Reading a Binder Interface on Alkaline-Shock Protein, One Swap at a Time

Near the end of a helix in this target sits a methionine: long, flexible, greasy, and followed by a valine, a glycine and a second methionine as the helix gives way to a loop. A side chain like that can offer a binder a soft, adaptable surface. The target is the bacterial alkaline-shock protein, shown here in a form that may be only one domain of it.

Target sequence: MVAHSRPPGKTTVAPEVLVTIARLTTLGIPGVNRLATYPGEVNRLFDRGASEGVKINVEDDKVYIDIYVILNRDVNVREVARNIQAQVARAITEMVGMEVGRVNVHIEDIQY

The methionine is M95. Around it lie a second helix carrying E16, V17, I21, R23, L24 and T25, more of its own helix, including R90, A91 and E94, and a loop running from G9 to V13. The site therefore mixes greasy patches with charges of both signs.

The binder is a small helical protein of 73 residues.

Starting design: DIMAAIFAALLLELSEEEATRLFLFRFEKGPEEILSLFRRFREKAESGEEDPEELYAEFMRELDELAEKARRQ

Folding the sequences together gives this model.
């Protein structure tokens, strides 16, 4: 019988998988040049895969995602950011089945 | 559709352990069934013979069949 809530200590999603999905999705969005790296940060709950421009926290079965990107020149920044947010949330929902609490997109630079 | 392209890339990048944990989480099914599904679809992705859209649709259909089978048990 399937429980209404996830009991602790059973199967958990590897944080590397969440980072990989977010990374692949972001890099597939027109206008994105690359992910920005930032020093020394790791996902507090999963401690691996955090340094590739994606920060993920999972709390109460919701996924909170911060994505750090460098965009191509001459793009509509707002449109690209919204597309990243929508498609990353969609990918996590469809492929993982977790609820996404928030996707924040941080534009670190524009590639010249 | 971008989801199909992402799915194809994901099949190639995930380790078997990562894929098993992901799909067990998603479907609460035994590891052998999940691993068998992953291996079959990774081979299809590696061959490059199938349209990514068809591959994604087929995978999602088989996932639905596994989920339906699990509910009946």
């Amino acid at each position: 019988m399937v429980a209404h809530s996830r009991p602790p200590g059973k199967t958990t999603v590897a944080p590397e998988v969440l980072v990989t999905i977010a990374r692949l999705t972001t890099l597939g969005i027109p206008g994105v040049n690359r992910l920005a790296t930032y020093p020394g940060e790791v996902n507090r709950l999963f401690d691996r895969g955090a340094s590739e421009g994606v920060k993920i926290n999972v709390e109460d079965d919701k996924v909170y995602i911060d994505i750090y990107v460098i965009l191509n020149r001459d793009v509509n920044v707002r449109e690209v950011a919204r597309n990243i947010q929508a498609q990353v949330a969609r990918a996590i929902t469809e492929m993982v089945g977790m609820e996404v609490g928030r996707v924040n997109v941080h534009i670190e630079d524009i590639q010249y | 559709d971008i989801m199909a392209a992402i799915f194809a890339a994901l099949l190639l990048e995930l380790s078997e352990e990562e894929a098993t944990r992901l799909f067990l989480f998603r479907f609460e099914k035994g590891p052998e069934e999940i691993l068998s599904l992953f291996r079959r679809f990774r081979e299809k992705a590696e061959s490059g013979e199938e349209d990514p859209e068809e591959l994604y649709a087929e995978f999602m259909r088989e996932l639905d069949e596994l989920a339906e089978k699990a509910r009946r048990q």

Its first helix begins at I2, its second holds residues 18 to 25, and two more follow. The starting design has no reliable predicted placement on the target, so its contacts can't be listed. Each design below is compared with the working design, meaning the best so far. Every structure and every outcome here is a computer's estimate, not a laboratory measurement.

1. What happens when four positions change at once, with D1→E/I6→L/E13→K/Y56→F? D1 is in the loop at the start of the binder, I6 and E13 are on helix 1, and Y56 is on helix 4. Their contacts are unknown, because the working design is not reliably placed. Predicted affinity is lower, and the working design stays as it was. The new side chains have no dependable placement either, so the contacts can't say which swap matters. E13→K does reverse a charge, which is the most drastic chemical change of the four.

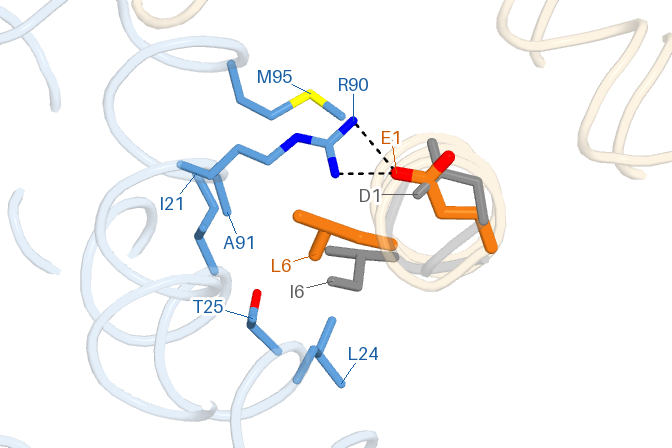
Close-up of I6→L and D1→E near target residues I21, L24, T25, R90, A91 and M95, with old side chains gray, new ones orange and the target blue. Each close-up shows one of several predicted models, with close polar atoms joined by dashes; only those that persist from model to model count as bonds in the text.

2. Could the start of helix 1 take different chemistry, as in I2→W/M3→Q/I6→D/R21→L? The first three swaps bring in a large aromatic ring, a polar amide and a negative charge. The fourth, on helix 2, trades a positive charge for a greasy side chain. What the old residues touch is again unknown. This design ranks lower, and the working design is kept. With no trustworthy placement before or after, the model gives no reason that can be pinned to one residue.

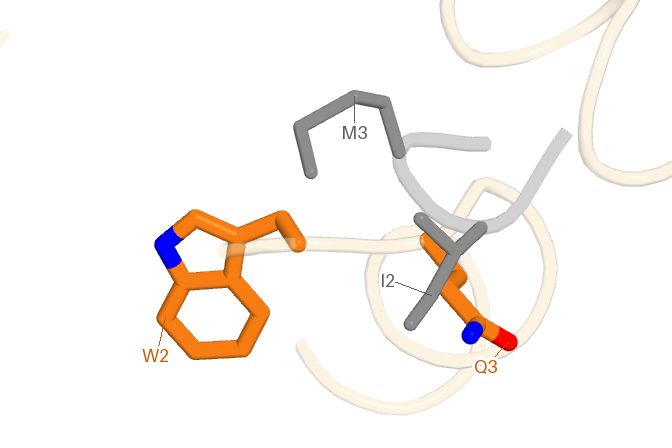
Close-up of M3→Q and I2→W, with the old binder laid onto the new pose and no target residue close enough to be drawn.

3. What do two leucines contribute? The design L14→Q/L24→T makes both positions more polar, one in the loop after helix 1 and the other on helix 2. Neither leucine has a known contact. The pair is expected to reduce affinity, so the working design does not change. Leucines can hold a small helical protein together as well as touch a partner, and the missing placement leaves both possibilities open.

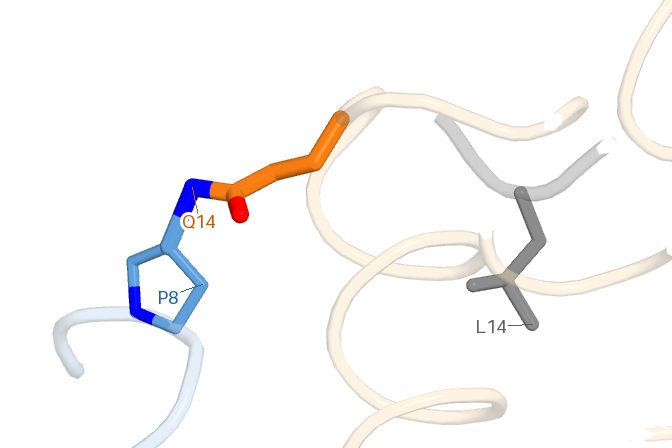
Close-up of L14→Q near target residue P8, with the old binder laid onto the new pose.

4. Does a bigger, more aromatic beginning help? Here D1→Y/I6→W replaces an acid and a mid-sized greasy residue with two rings, at positions whose contacts are still unknown. By the score the design is inferior, and the working design remains. No reliable placement appears, so the cause stays open, though tryptophan at position 6 may simply be too bulky.

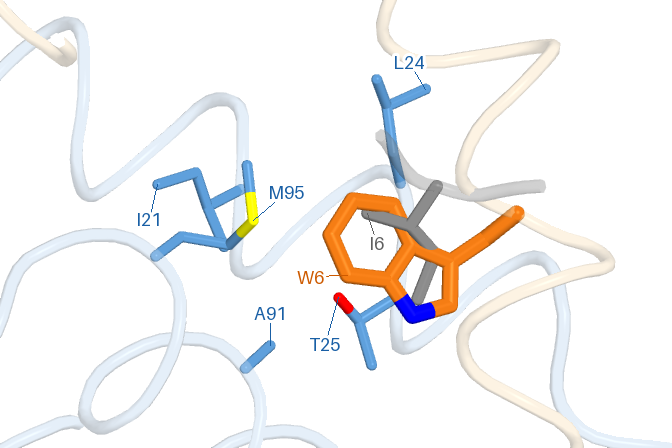
Close-up of I6→W near target residues I21, L24, T25, A91 and M95.

5. What if position 6 becomes small and polar instead? I6→T is made alone, so whatever follows belongs to this swap. The isoleucine it replaces has no dependable contacts. Predicted affinity is higher, and this becomes the working design. The model now places the binder with confidence: T6 hydrogen-bonds to the target's T25 and rests against T25 and M95. A likely reason is that threonine is compact and has a hydroxyl group, which isoleucine lacks.

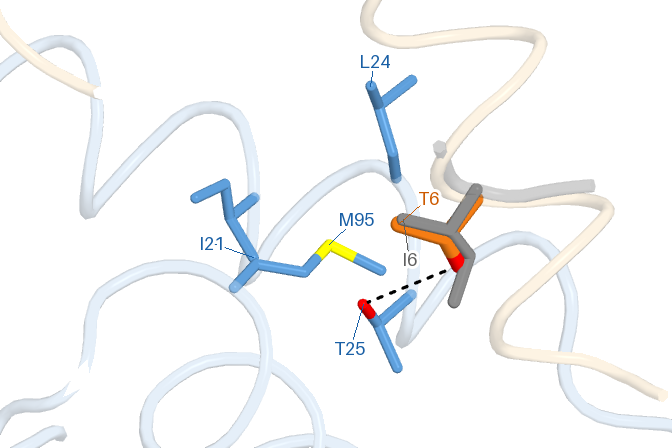
Close-up of I6→T near target residues I21, L24, T25 and M95.

6. Is any greasy side chain good enough at position 25? F25, on helix 2, nestles against the target's T12, V13 and M98. The swap F25→L, again made alone, keeps the greasy character but removes the ring. It is predicted to be damaging, and the working design keeps F25. The confident placement disappears, so no new contacts can be read. Leucine is smaller and lacks the flat aromatic face, which probably leaves this patch less well covered.

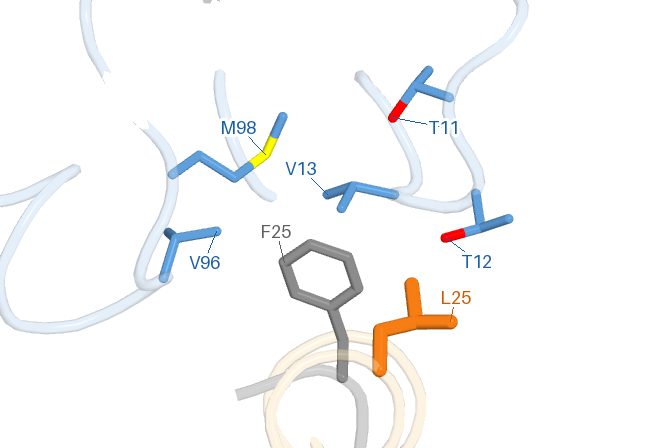
Close-up of F25→L near target residues T11, T12, V13, V96 and M98.

7. Can two residues be replaced by close relatives? In L22→I/R26→K, the leucine on helix 2 lies against V17 and V96 of the target. The arginine, in the following loop, also meets V96, and its side chain hydrogen-bonds to the backbone of E94. This design ranks lower and is not carried forward. Its placement is no longer reliable. Lysine keeps the positive charge but not arginine's broad, flat end group, which may matter here, although L22→I changed at the same time.

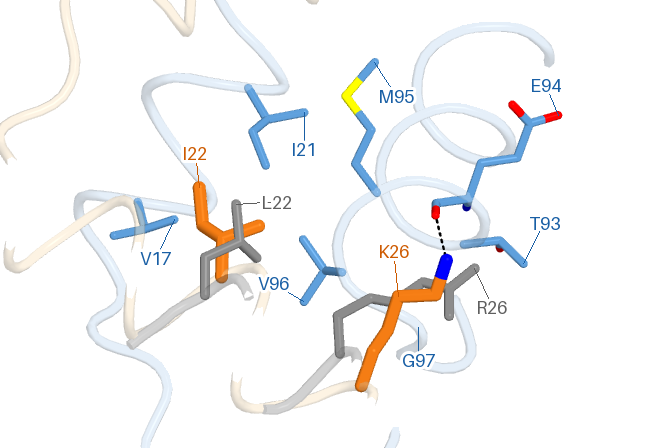
Close-up of L22→I and R26→K near target residues V17, I21, T93, E94, M95, V96 and G97.

8. What does trimming do? The design M3→V/I34→V shortens two greasy side chains. M3, on helix 1, reaches the target's Q87, R90, A91 and M95, while I34, on helix 3, has no lasting contact with the target. The pair is predicted to be advantageous and becomes the working design. Yet the contacts shrink: V3 keeps only R90 and A91, I2 lets go of Q87, and the salt bridge between the binder's E13 and the target's R23 is lost. The contacts therefore don't explain the gain.

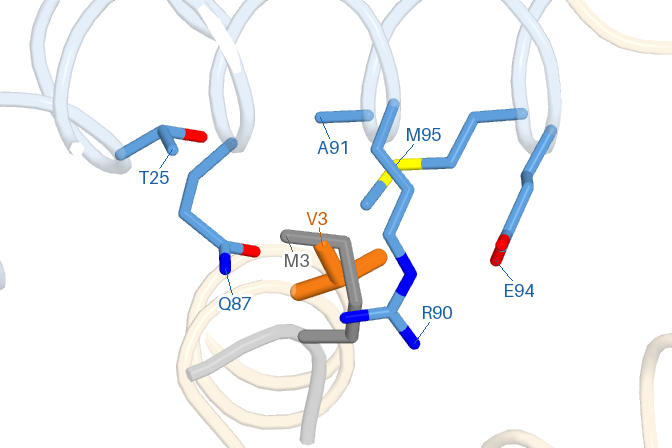
Close-up of M3→V near target residues T25, Q87, R90, A91, E94 and M95.

9. Does a negative charge belong at position 18? E18, on helix 2, leans on the target's V17 but also sits near E16, which carries the same charge. The design E18→Q/L24→S neutralizes it and also turns L24, which has no steady contact, into a small polar residue. Predicted affinity is much higher, and this is the new working design. Q18 still leans on V17, and S24 grazes T11. Elsewhere, E13 regains its salt bridge with R23, and F25 now reaches V96. Relief from the repulsion at E16 may be part of the reason, but the two swaps were not separated.

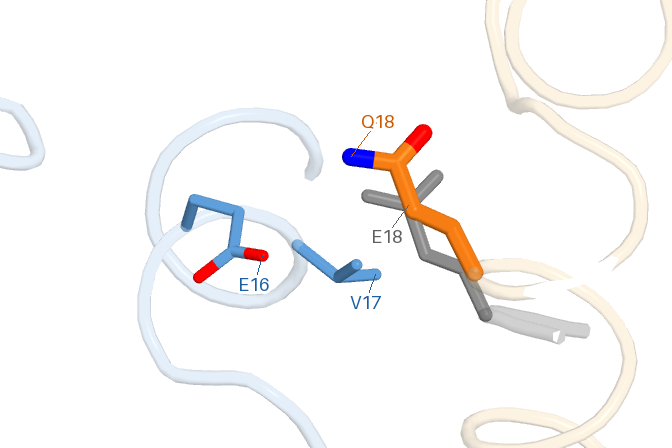
Close-up of E18→Q near target residues E16 and V17.

10. How much bulk does the middle of helix 2 need? In R21→H/L22→A, the arginine rests against the target's A14, and the leucine covers V17, I21 and V96. The design is superior by the score and is carried forward. H21 now hydrogen-bonds through its side chain to the backbone of T12 and A14, and also meets V13 and A14. A22 makes only light contact with V17, M95 and V96. One position gains contacts while the other loses them, so their separate shares stay unknown.

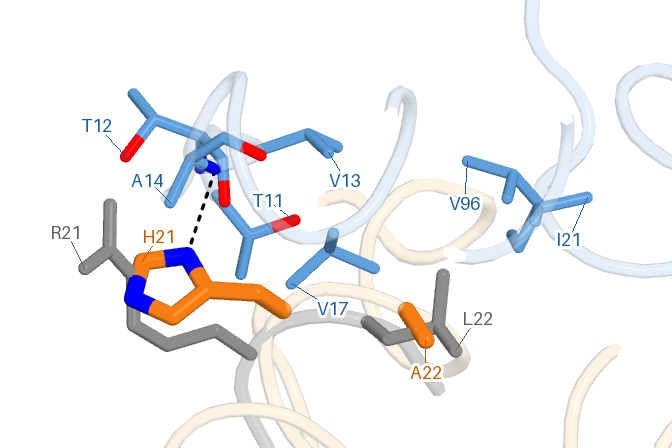
Close-up of R21→H and L22→A near target residues T11, T12, V13, A14, V17, I21 and V96.

11. What if the end of helix 2 and the loop after it are reworked together, with F23→V/S24→N/E28→A/G30→F? F23 presses on M95 of the target, S24 and E28 each graze T11, and G30 touches nothing steadily. Predicted affinity is much lower, and the working design stands. None of the four new residues holds a steady contact. F7 and L10 lose M95, and H21 loses one of its hydrogen bonds, the one to A14, although R26 gains V96 and G97. Valine is probably too small to replace the ring at M95, but three other swaps share the blame.

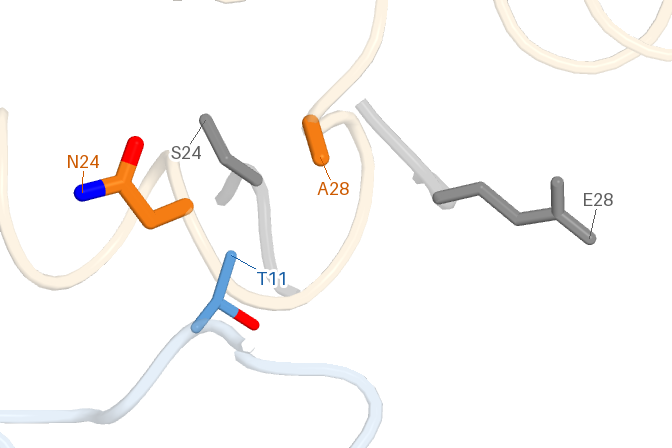
Close-up of E28→A and S24→N near target residue T11, with the old binder laid onto the new pose.

12. Does the ring at position 25 mind a hydroxyl group? F25 now covers the target's V13, V96, G97 and M98, and F25→Y is tried alone. The swap is predicted to be tolerated: the two designs rank about level, and the working design keeps F25. Y25 holds all four neighbors and adds T11, while H21 loses its hydrogen bond to A14. Tyrosine keeps the aromatic ring, which probably explains why so little changes.

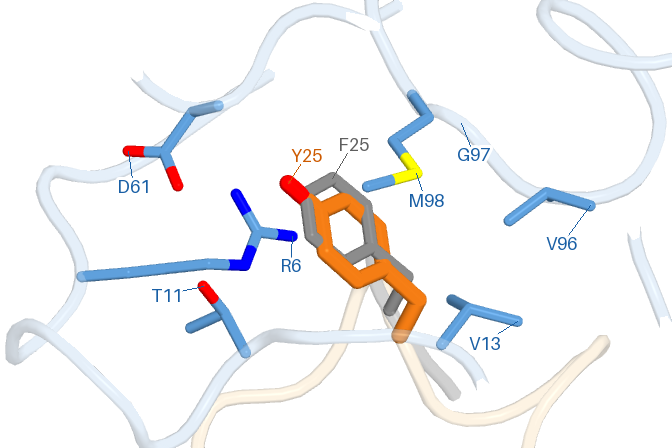
Close-up of F25→Y near target residues R6, T11, V13, D61, V96, G97 and M98.

13. What about the same tyrosine in different company? The design is A9→E/H21→A/F25→Y/V34→I. A9 touches the target's L24. H21 has its hydrogen bonds to T12 and A14 and its contacts with V13 and A14, F25 has the neighbors just described, and V34 touches nothing steadily. The four together are expected to enhance affinity, and they become the working design. E9 still meets L24, A21 only brushes T11, T12 and V13, Y25 adds K10 to its earlier four neighbors, and I34 remains without contact. L14 gains V17, while L10 loses M95. Tyrosine alone was about neutral, so the gain probably needs at least one of its companions, and the contacts don't show which.

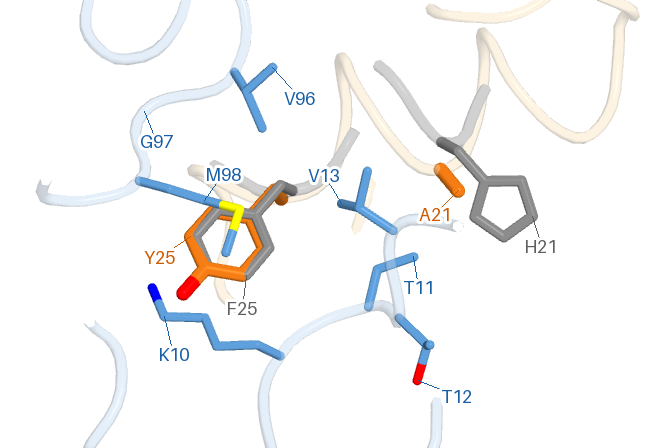
Close-up of F25→Y and H21→A near target residues K10, T11, T12, V13, V96, G97 and M98.

14. Can position 25 hold a still larger ring? Y25→W comes with I2→L, S24→I and E28→K, written together as I2→L/S24→I/Y25→W/E28→K. I2 lies against the target's T25, G28 and I29, S24 grazes T11, E28 grazes G9, and Y25 spans K10, V13, V96, G97 and M98. This design ranks much lower, and the working design is unchanged. The reliable placement is gone, so no new contacts can be given. Tryptophan may be too large for a spot that accepts phenylalanine and tyrosine, but the other three swaps could be responsible instead.

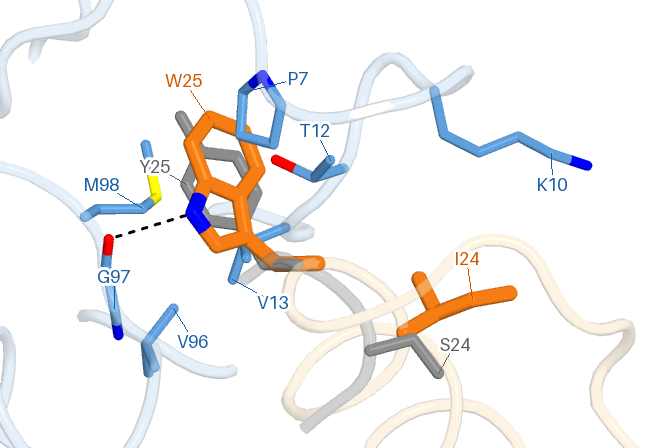
Close-up of Y25→W and S24→I near target residues P7, K10, T12, V13, V96, G97 and M98.

15. What if two greasy contacts are made more polar, with L10→K/Y25→H? L10, on helix 1, covers the target's T20 and I21, and Y25 has the broad set of neighbors already listed. The pair is predicted to be severely damaging and is dropped. Again there is no dependable placement to read. A charged lysine is a poor match for greasy I21, which may contribute, though the histidine cannot be cleared.

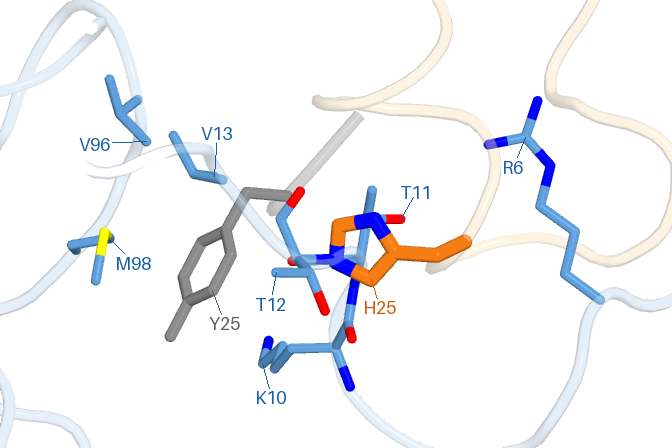
Close-up of Y25→H near target residues R6, K10, T11, T12, V13, V96 and M98, with the variant laid onto the earlier design's pose.

16. Does it matter which positive residue sits at position 29? K29, in the loop after helix 2, has no steady contact, and K29→R is the only swap. Predicted affinity is essentially unchanged, and the working design keeps its lysine. R29 comes near the target's R6, which has the same charge. Since both versions are positive and the lysine was not holding anything, a small effect is unsurprising.

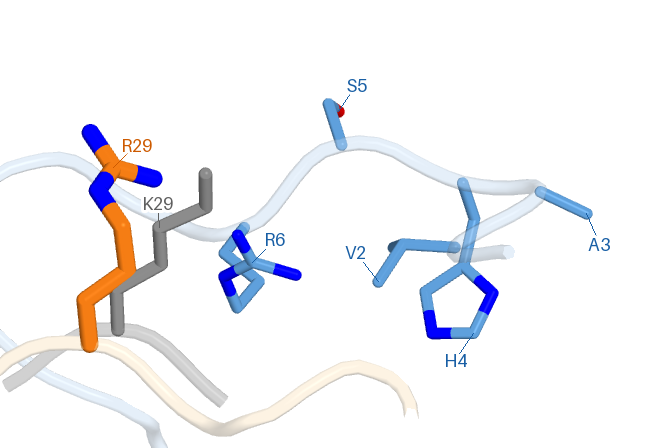
Close-up of K29→R near target residues V2, A3, H4, S5 and R6.

17. Can V3 grow while R26 shrinks? In V3→L/R26→S, the valine lies against R90 and A91 of the target, and the arginine side chain hydrogen-bonds to the backbone of E94 and M95. Predicted affinity drops sharply, and the working design holds. The binder now sits differently on the target, and neither new residue has a lasting contact. Serine is probably too short to do arginine's work, but the shifted pose and the paired swap prevent a firm verdict.

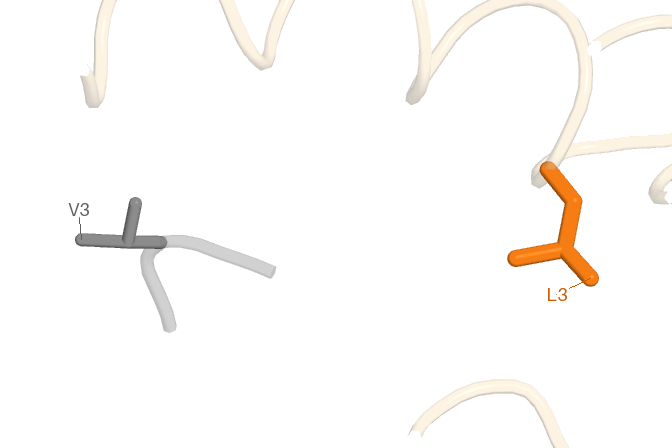
Close-up of V3→L, with the old binder laid onto the new pose and no target residue close enough to be drawn.

18. Would flexible, greasy side chains serve at two positions on helix 2? The design is Q18→M/F23→L, where Q18 leans on the target's V17 and F23 presses on M95. It is inferior by a wide margin, and neither swap is kept. M18 turns to E16, and L23 only skims M95. F7 loses M95, and Y25 loses V96 and G97, while A22 gains V17. Leucine has no ring to lay against M95, a likely weakness, though the effect of M18 is not separated from it.

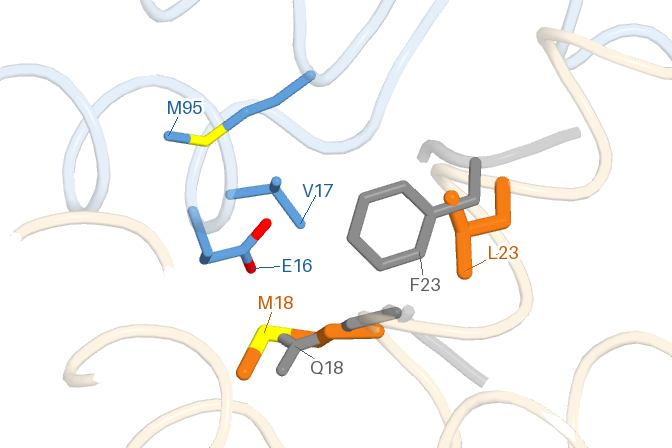
Close-up of Q18→M and F23→L near target residues E16, V17 and M95.

19. What if a salt bridge is reversed? E13 pairs with the target's R23, and E13→R joins three other swaps in E13→R/Q18→I/K29→M/M60→L. Q18 touches V17, K29 touches nothing steadily, and M60, on helix 4, grazes E94. The design ranks far lower, and the working design is retained. R13 now lies against L24, I18 still meets V17, M29 has no steady contact, and L60 still grazes E94. A22 gains V17, and R26 gains V96 and G97 but loses its hydrogen bond to M95, while Y25 loses V96 and G97. Putting a positive charge near R23 probably hurts, but four swaps share the result.

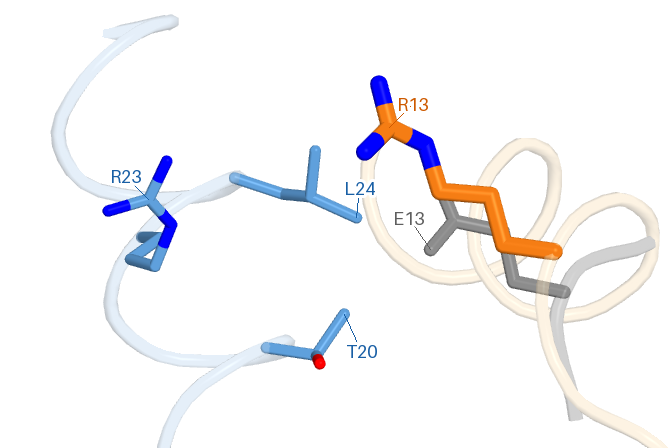
Close-up of E13→R near target residues T20, R23 and L24.

The best design overall is the one made in paragraph 13. It is predicted to be far superior to the starting design, and its modelled interface is confident.

Final design: DIVAATFAELLLELSEEQATAAFSYRFEKGPEEILSLFRRFREKAESGEEDPEELYAEFMRELDELAEKARRQ

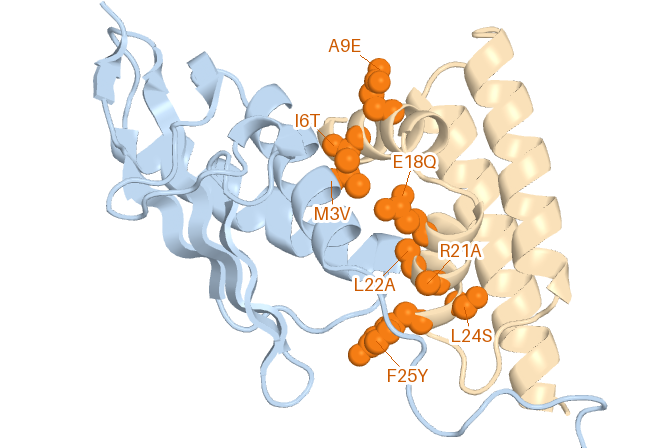
The whole final complex, with the target pale blue, the binder pale orange, and the side chains that differ from the start shown as orange spheres.

What does this target want from a binder? The predictions favor a greasy, ring-bearing surface around M95 and the loop beside it, framed by a few well-placed polar and charged residues. The best-supported lessons come from swaps made alone. At position 6, a small residue with a hydroxyl group suits the ground between T25 and M95. At position 25, an aromatic ring of moderate size suits V13, V96, G97 and M98: phenylalanine and tyrosine rank about level, and leucine ranks lower. Tryptophan and histidine also appear in losing designs there, but never alone.

Other lessons are more tentative. F23 seems worth keeping against M95, since both valine and leucine appear there in much weaker designs, each with other swaps. L10 covers T20 and I21, and a lysine there is best avoided. R26 reaches the backbone of E94 and M95, and neither lysine nor serine has replaced it successfully, though each came with a partner. At position 3, the compact valine is favored over methionine in a paired swap, and leucine fares badly in another.

Charge also deserves care. A negative residue at position 13 can pair with R23, and both designs that made it positive rank lower. The salt bridge is not decisive, however, because one improved design lost it. Near E16, neutral glutamine at position 18 looks better than glutamate, while methionine and isoleucine there belong to much weaker designs. In the final model, D1 forms a salt bridge with R90, and Y56 hydrogen-bonds to E94. Swaps at both positions appear only in losing groups made before any reliable placement existed, so keeping them is sensible but unproven.

Finally, more contact is not always better. Alanines at positions 21 and 22 touch the target only lightly, yet both belong to the best design. The predictions favor protecting the key rings and well-matched charges first, and testing swaps singly wherever the reason for a result matters.